A glutamate sits on one strand of the target site, its negative charge set among neutral polar side chains, a nearby leucine and a short asparagine-serine turn. This surface belongs to a sulphur oxidation protein SoxZ domain-containing protein from Undibacterium, and the binder is a 120-residue nanobody. All structures and binding effects described here are computed predictions, not experimental measurements.

Target sequence: MIAVTFKRQNDYLEMTLSIDNPFRDDSAVQAKSGKVNYRNFVQELSVTCNDRVLLSAQFNPGMASHPNLIFRSKHVLKKDNIKVEWLDNSGKTAIENFPVTI

Starting nanobody: EVQLVESGGGLVQPGGSLTLSCAASGSTSSISYMAWYRQAPGKKRELVAGITKEGIPTYMDSVKGRFTISRDNAKNSVYLQMNSLRAEDTAVYYCAARALTRRGGWKTYWGQGTLVTVSS

In silico complex, binder last:
Amino acid sequence: MIAVTFKRQNDYLEMTLSIDNPFRDDSAVQAKSGKVNYRNFVQELSVTCNDRVLLSAQFNPGMASHPNLIFRSKHVLKKDNIKVEWLDNSGKTAIENFPVTI
Amino acid sequence: EVQLVESGGGLVQPGGSLTLSCAASGSTSSISYMAWYRQAPGKKRELVAGITKEGIPTYMDSVKGRFTISRDNAKNSVYLQMNSLRAEDTAVYYCAARALTRRGGWKTYWGQGTLVTVSS
């Protein structure tokens, strides 16, 4: 699950990208057993608007499962579209679109 | 700005083994995910196995238990050990790497491919 929320300031748009990205099945139990079973997880992601890259991120099992990424741009206007493109560890890609309403 | 060169393809009998290798060069510091894809004649390219920078592998179902992907991050190289080969494994195998472009977006870079033929 990926969500983008917006907070408009006078001269920039603040964006918060929230992702539900659990890395492991039963991670505490698996770590104690010495065997780690990984879920499919988003490993890389980019955020673009009007062909401008706003954010590029890489995720790994050392990170939080529910990160919030905050970023800002002076170039994102009301009615622009925020495109989030991601790849998971199984090679699956997806595109999610978030229209800017403010 | 990432170049990938595959090697190790060839002709092998059913039940045989091959090791594929792929070396990356150029702007390799941002390489993340590396993978092997294959394409048989008349079919679309499909993911065979992938491996994260941390060494976490993923396999398509039909190759689980027979193929092993590994990588050497210091050499920017990825390997595919293929055991118990079957006729349906016949394909051109392509190395792929995910890396950042100069503009900061992620892109997939592809090798030229290496042919694996499994024939009785």

Nanobody numbering is sequential and follows no antibody scheme. Each variant is built on and compared with the baseline, the best design up to that point.

## Positions 52 and 104

What happens on changing the binder's Thr52 to Asn in CDR2 and Gly104 to Tyr in CDR3?

Predicted affinity is far lower. Thr52 only grazes the target's Phe41, Gln43 and Asn89, while the Gly104 backbone hydrogen-bonds to target Ser56. The variant has no reliable pose, and the effects of the two replacements cannot be separated.

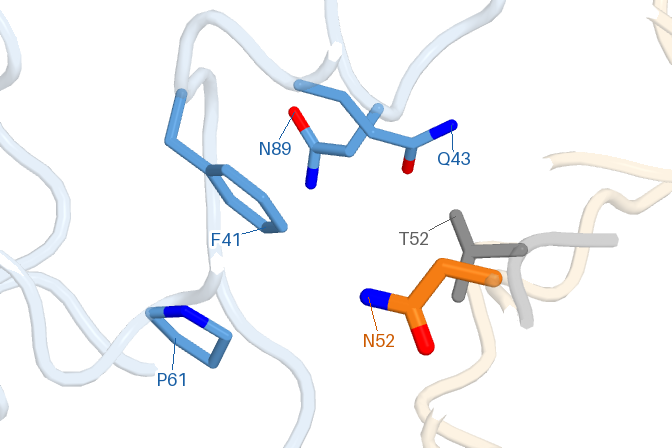
Thr52 to Asn, with the old side chain gray, the new one orange, and target Phe41, Gln43, Pro61 and Asn89 blue. The close-ups each come from a single predicted structure, whose polar contacts are dashed; the discussion ignores those that don't recur across predictions.

## Position 106

How does the binder respond to Trp106 to Tyr in CDR3?

It underperforms in silico by a wide margin. Trp106 lies against target Glu44 and Leu45 and hydrogen-bonds to the target backbone at Leu45 and Ala57. Tyrosine is also aromatic, but its different shape may not reproduce these contacts. The variant cannot be placed with confidence.

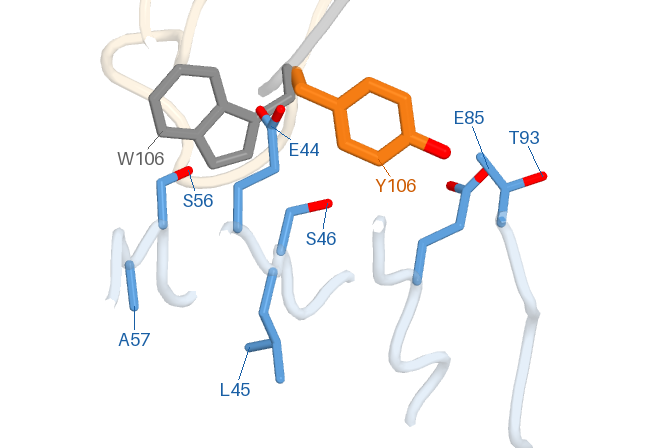
Trp106 to Tyr, laid onto the baseline pose near target Glu44, Leu45 and Ala57.

## Position 33

What follows from Tyr33 to Leu in the binder's CDR1?

The result is much lower predicted affinity. Tyr33 touches target Gln43, Leu87, Asn89 and Gly91, with hydrogen bonds to the backbone of the last two. No dependable pose emerges for leucine, plausibly because it has neither a broad ring nor a hydrogen-bonding side chain to offer this turn.

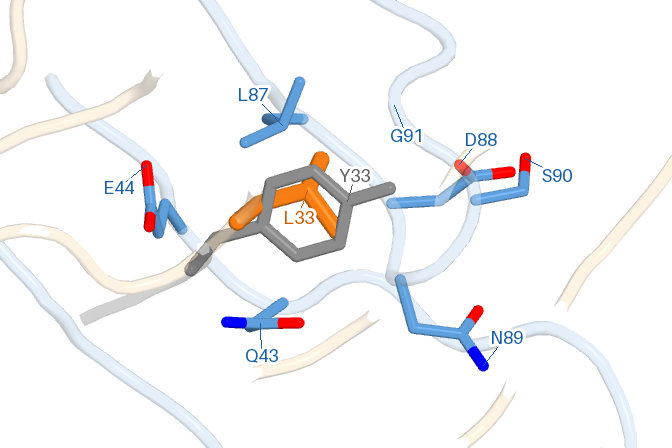
Tyr33 to Leu beside target Gln43, Leu87, Asn89 and Gly91.

## Positions 56 and 58

What do Ile56 to Trp and Thr58 to Leu do together in the binder's CDR2?

The pair underperforms in silico. Ile56 nestles among target Tyr38, Phe41 and Pro61, whereas tryptophan misses Phe41. Leu58 rests on target Asn89 and Ser90 but loses threonine's hydrogen bond to the Asn89 backbone.

The binder also shifts, gaining some CDR3 contacts while breaking the salt bridge from its Arg98 to target Glu44. Extra bulk may fit poorly here, though either replacement could be responsible.

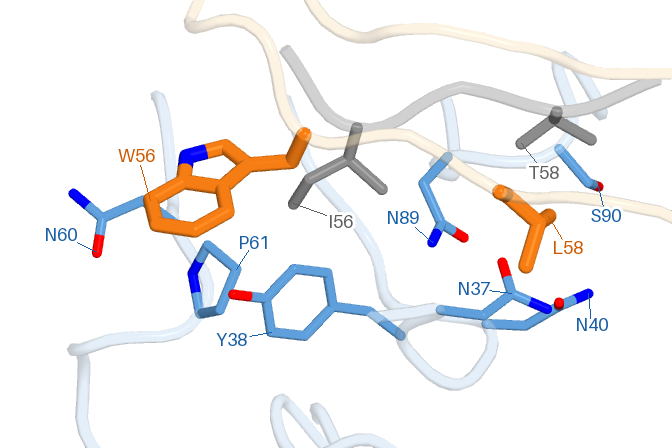
Ile56 to Trp and Thr58 to Leu near target Tyr38, Pro61, Asn89 and Ser90.

## Position 54

What is the effect of Glu54 to Asp in the binder's CDR2?

Predicted affinity ends up far lower. Glu54 leans on Asn60 in a target loop. Aspartate keeps the charge but is one carbon shorter, which suggests that reach matters. With no trustworthy pose for the variant, that contact hardly explains so large a loss.

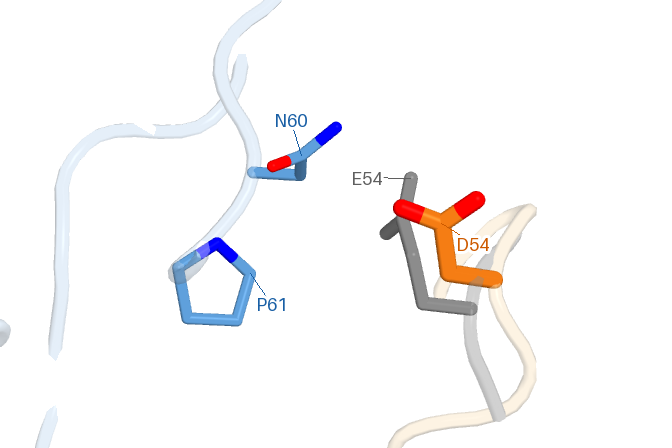
Glu54 to Asp next to target Asn60 and Pro61.

## Positions 105 and 106

How does the binder fare with Gly105 to Asn and Trp106 to Phe in CDR3?

This variant outperforms in silico and becomes the baseline. In a shifted pose, Phe106 gives up tryptophan's hydrogen bonds and settles against target Glu44, Glu85, Trp86, Leu87 and Thr93, its backbone bonding to Glu85. Position 105 stays peripheral, brushing target Glu85 where it previously skimmed Val53 and Ser56.

Elsewhere, binder Ser32 gains a backbone hydrogen bond to target Gln43, and binder Arg98 trades its salt bridge with target Glu44 for a bond to the Gly91 backbone. A flat, nonpolar ring seems to suit this strand surface, but neither replacement is tested without the other.

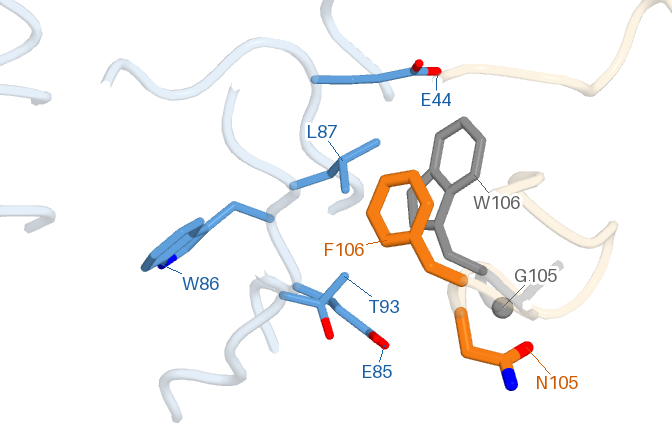
Gly105 to Asn and Trp106 to Phe, with the old binder laid onto the new pose near target Glu44, Glu85, Trp86, Leu87 and Thr93.

## Position 104

What does Gly104 to Phe do in the binder's CDR3?

It gives much lower predicted affinity. In this baseline, the Gly104 backbone hydrogen-bonds to target Ser46. Having no side chain probably lets glycine approach the strand closely, and a ring could obstruct that approach. The variant's placement is uncertain.

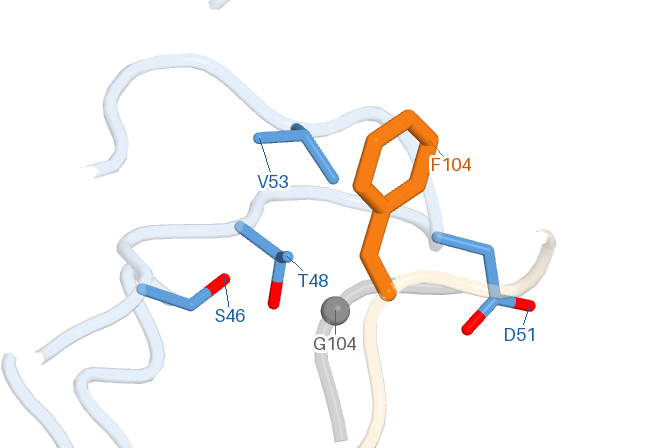
Gly104 to Phe, laid onto the baseline pose near target Ser46, Thr48, Asp51 and Val53.

## Position 106

What comes of changing the binder's Phe106 to Val?

The variant underperforms heavily in silico. Valine is hydrophobic but short and branched, and probably cannot span the target patch from Glu44 across to Leu87 and Thr93 as the ring does. No convincing pose is found.

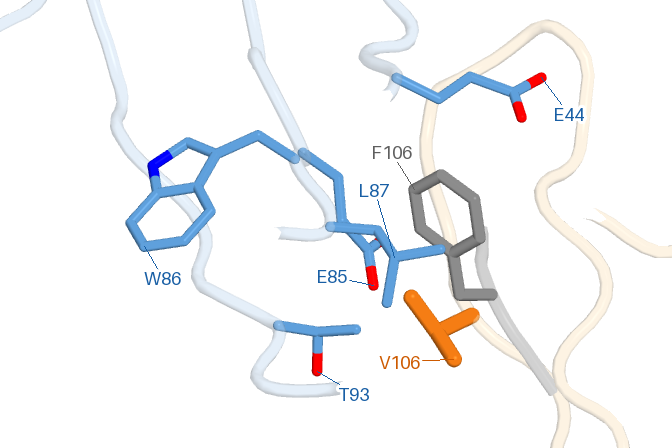
Phe106 to Val, laid onto the baseline pose beside target Glu44, Glu85, Trp86, Leu87 and Thr93.

## Positions 53 and 100

How do Lys53 to Ser in CDR2 and Leu100 to Thr in CDR3 affect the binder?

Together they leave predicted affinity far lower. Lys53 makes only glancing contact with target Gln43 and Gln58, while Leu100 rests on target Ser46. The replacements remove a positive charge and some nonpolar surface. Either loss could matter, and there is no reliable pose to help decide.

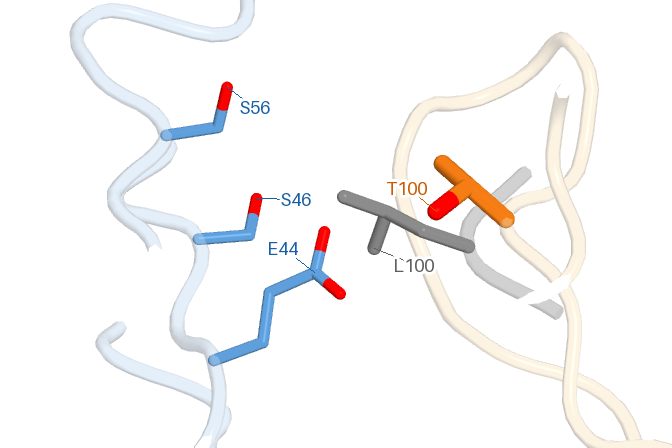
Leu100 to Thr, laid onto the baseline pose near target Glu44, Ser46 and Ser56.

## Position 104

What if the binder takes a flexible, polar side chain through Gly104 to Gln?

It underperforms markedly in silico. The backbone hydrogen bond moves from target Ser46 to Ser56 as the pose shifts. Binder Arg98 regains its salt bridge to target Glu44, but binder Tyr33 leaves target Ser90 and Gly91, and binder Ser32 loses its bond to target Gln43. Since aromatic and polar replacements both fare poorly, added size is a likely problem.

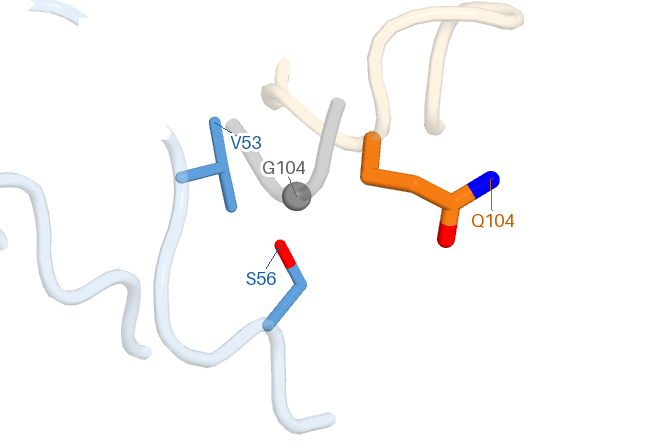
Gly104 to Gln, with the old binder laid onto the new pose near target Val53 and Ser56.

## Positions 105 and 106

What results from Asn105 to Leu with Phe106 to His in the binder's CDR3?

Predicted affinity is much lower than the baseline's. The binder moves, taking position 105 from the edge of target Glu85 onto Val53. His106 touches and hydrogen-bonds to target Glu44 but lacks phenylalanine's contacts with Glu85, Trp86, Leu87 and Thr93. The new contacts apparently fail to repay that loss, although either replacement may drive the shift.

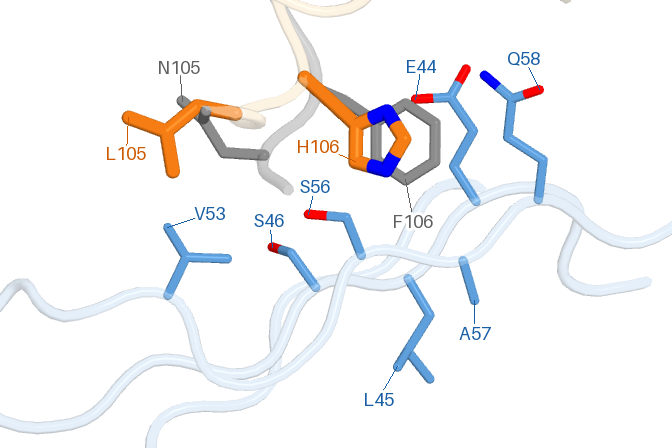
Asn105 to Leu and Phe106 to His, with the old binder laid onto the new pose near target Glu44 and Val53.

## Positions 58 and 106

How does the binder handle Thr58 to Gln in CDR2 alongside Phe106 to Tyr in CDR3?

In silico, it underperforms by a large margin. Thr58 hydrogen-bonds to the target's Asn89 backbone and touches Ser90, a spacing that longer glutamine may not match. Tyrosine adds a hydroxyl that may be hard to accommodate where Phe106 meets the target strands. Both explanations are tentative, as the replacements come together and the pose is unresolved.

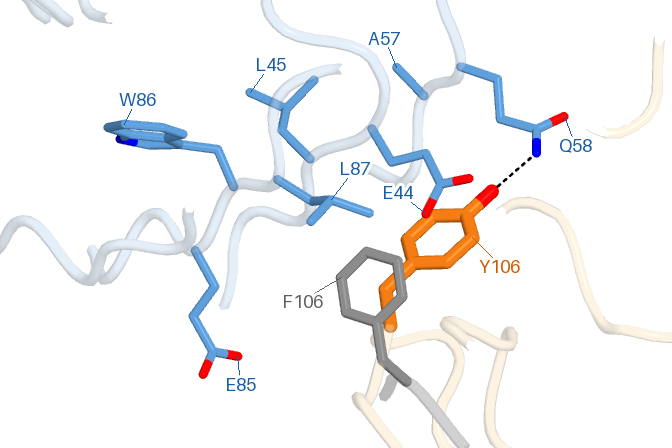
Phe106 to Tyr near target Glu44, Glu85, Trp86 and Leu87.

## Position 98

What is the effect of Arg98 to Lys in the binder's CDR3?

Predicted affinity is higher, and Lys98 joins the baseline. Arginine lies on target Leu87 and hydrogen-bonds to the Gly91 backbone. Lysine drops that bond and fits against both residues. Its slimmer tip may sit more comfortably here while keeping the positive charge, so losing a hydrogen bond need not be costly.

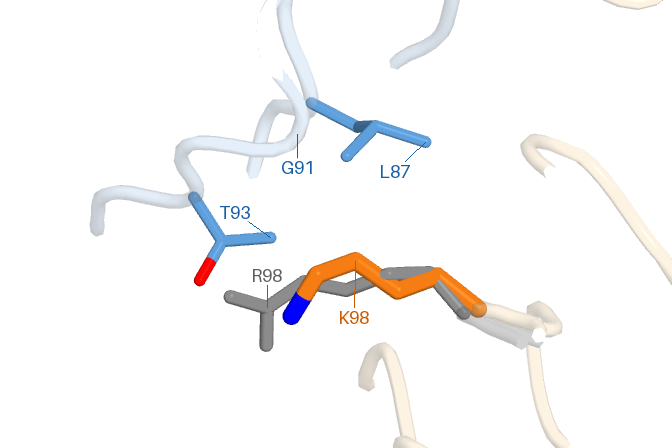
Arg98 to Lys beside target Leu87, Gly91 and Thr93.

## Positions 32 and 102

What happens with Ser32 to Asp in the binder's CDR1 and Arg102 to His in its CDR3?

The combination underperforms in silico. Asp32 keeps the backbone bond to target Gln43 but loses serine's hydrogen bond to target Glu44 and brings a second negative charge close to it. Binder position 102 only skims target Val53 with either side chain. Repulsion is a plausible cause, though this variant does not isolate it.

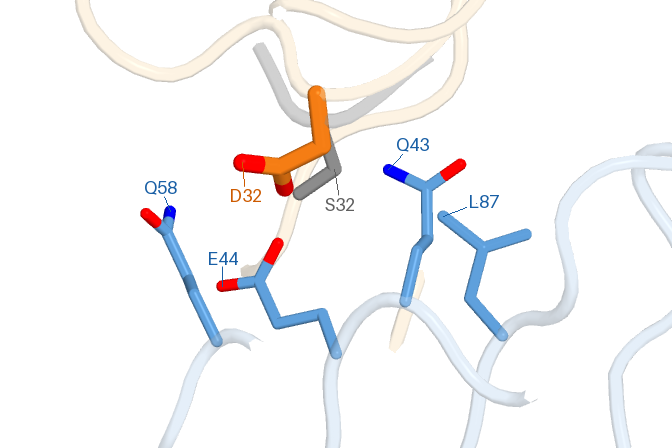
Ser32 to Asp near target Gln43, Glu44, Gln58 and Leu87.

## Positions 33 and 53

How does the binder fare with Tyr33 to Trp in CDR1 and Lys53 to Arg in CDR2?

It outperforms the baseline in silico, and both replacements are carried forward. Trp33 retains contact with target Asn89, Ser90 and Gly91 and also reaches Gln43, while its hydrogen bond moves from the Ser90 backbone to that of Asn89.

Where Lys53 scarcely meets the target, Arg53 forms a salt bridge with target Glu44 and lies against Gln58. Both the wider ring and the charge pairing may contribute, in unknown shares.

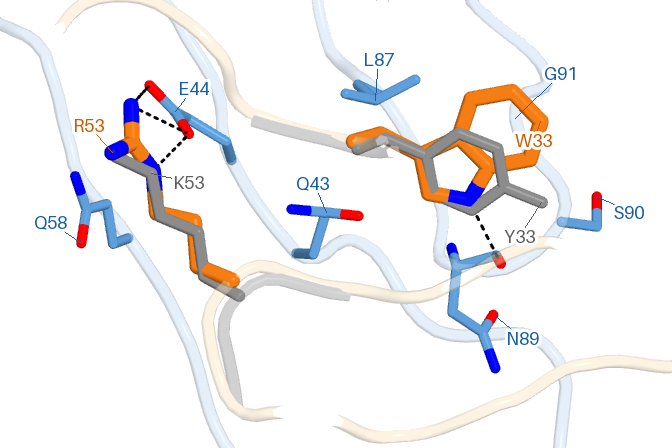
Tyr33 to Trp and Lys53 to Arg among target Gln43, Glu44, Gln58, Asn89, Ser90 and Gly91.

## Position 33

What follows from changing the binder's Trp33 to Thr?

Predicted affinity is far lower. Threonine hydrogen-bonds to target Gln43 but no longer covers Asn89, Ser90 and Gly91. Binder Ser32 and Thr58 also lose their bonds to target Gln43 and Asn89, respectively. Taken with the leucine variant, this suggests that a large aromatic ring both covers the turn and steadies neighboring contacts.

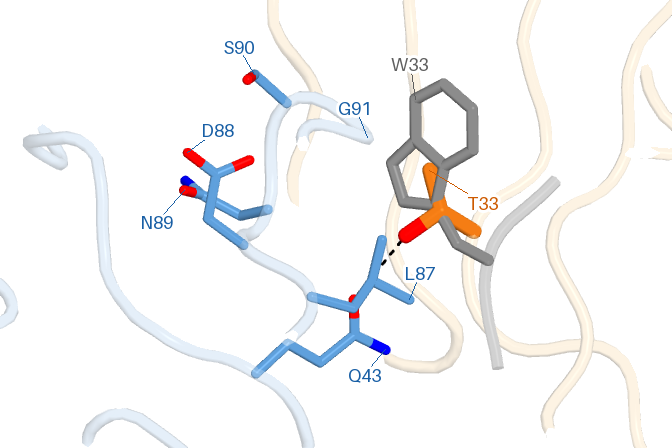
Trp33 to Thr beside target Gln43, Asn89, Ser90 and Gly91.

## Position 32

What does Ser32 to His do in the binder's CDR1?

This replacement underperforms in silico. Histidine still hydrogen-bonds to target Glu44 and presses against it, but the backbone bond to target Gln43 disappears. Binder Arg53 loses its contacts with target Glu44 and Gln58, and binder Trp33 parts from target Gln43. The larger side chain seems to crowd its neighbors.

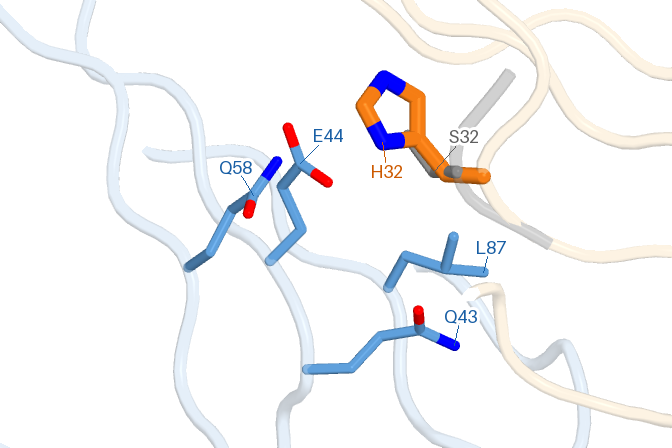
Ser32 to His near target Gln43, Glu44, Gln58 and Leu87.

## What the predictions favor

The best design combines Tyr33 to Trp, Lys53 to Arg, Arg98 to Lys, Gly105 to Asn and Trp106 to Phe. Its interface is modelled with confidence, and its predicted affinity is far higher than the starting nanobody's.

Final nanobody: EVQLVESGGGLVQPGGSLTLSCAASGSTSSISWMAWYRQAPGKKRELVAGITREGIPTYMDSVKGRFTISRDNAKNSVYLQMNSLRAEDTAVYYCAAKALTRRGNFKTYWGQGTLVTVSS

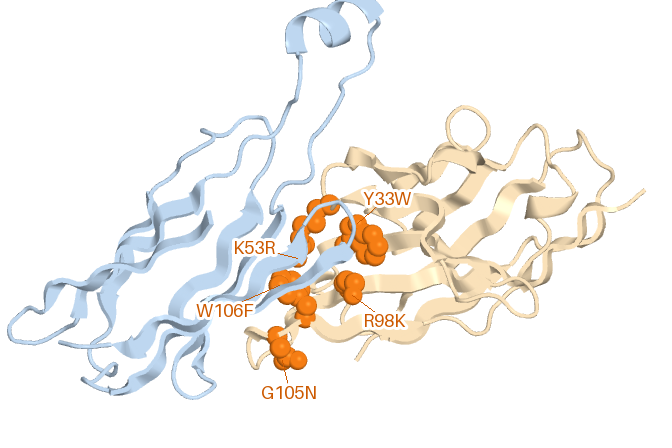
The whole final complex, with the target pale blue, the binder pale orange and side chains that differ from the start as orange spheres.

The predictions favor two aromatic anchors on the binder: Trp33 over the target's Asn89 to Gly91 turn, and Phe106 across target Glu44, Glu85, Trp86, Leu87 and Thr93. Around target Glu44, they favor a small hydrogen-bonding partner and a long positive one, supplied by binder Ser32 and Arg53. Beside target Leu87, lysine is preferred to arginine at binder position 98.

In the binder's CDR2, the favored pattern keeps Glu54 reaching target Asn60, nonpolar Ile56 among target Tyr38, Phe41 and Pro61, and compact Thr52 and Thr58 beside target Asn89. In its CDR3, Leu100 and the Gly104 backbone meet target Ser46, while Arg103, which is never varied, forms a salt bridge with target Asp51.

On the binder, the predictions argue against bulk at 104, nonaromatic side chains at 33, valine or the polar rings of tyrosine and histidine at 106, a shorter acid at 54, and a larger or negatively charged side chain at 32.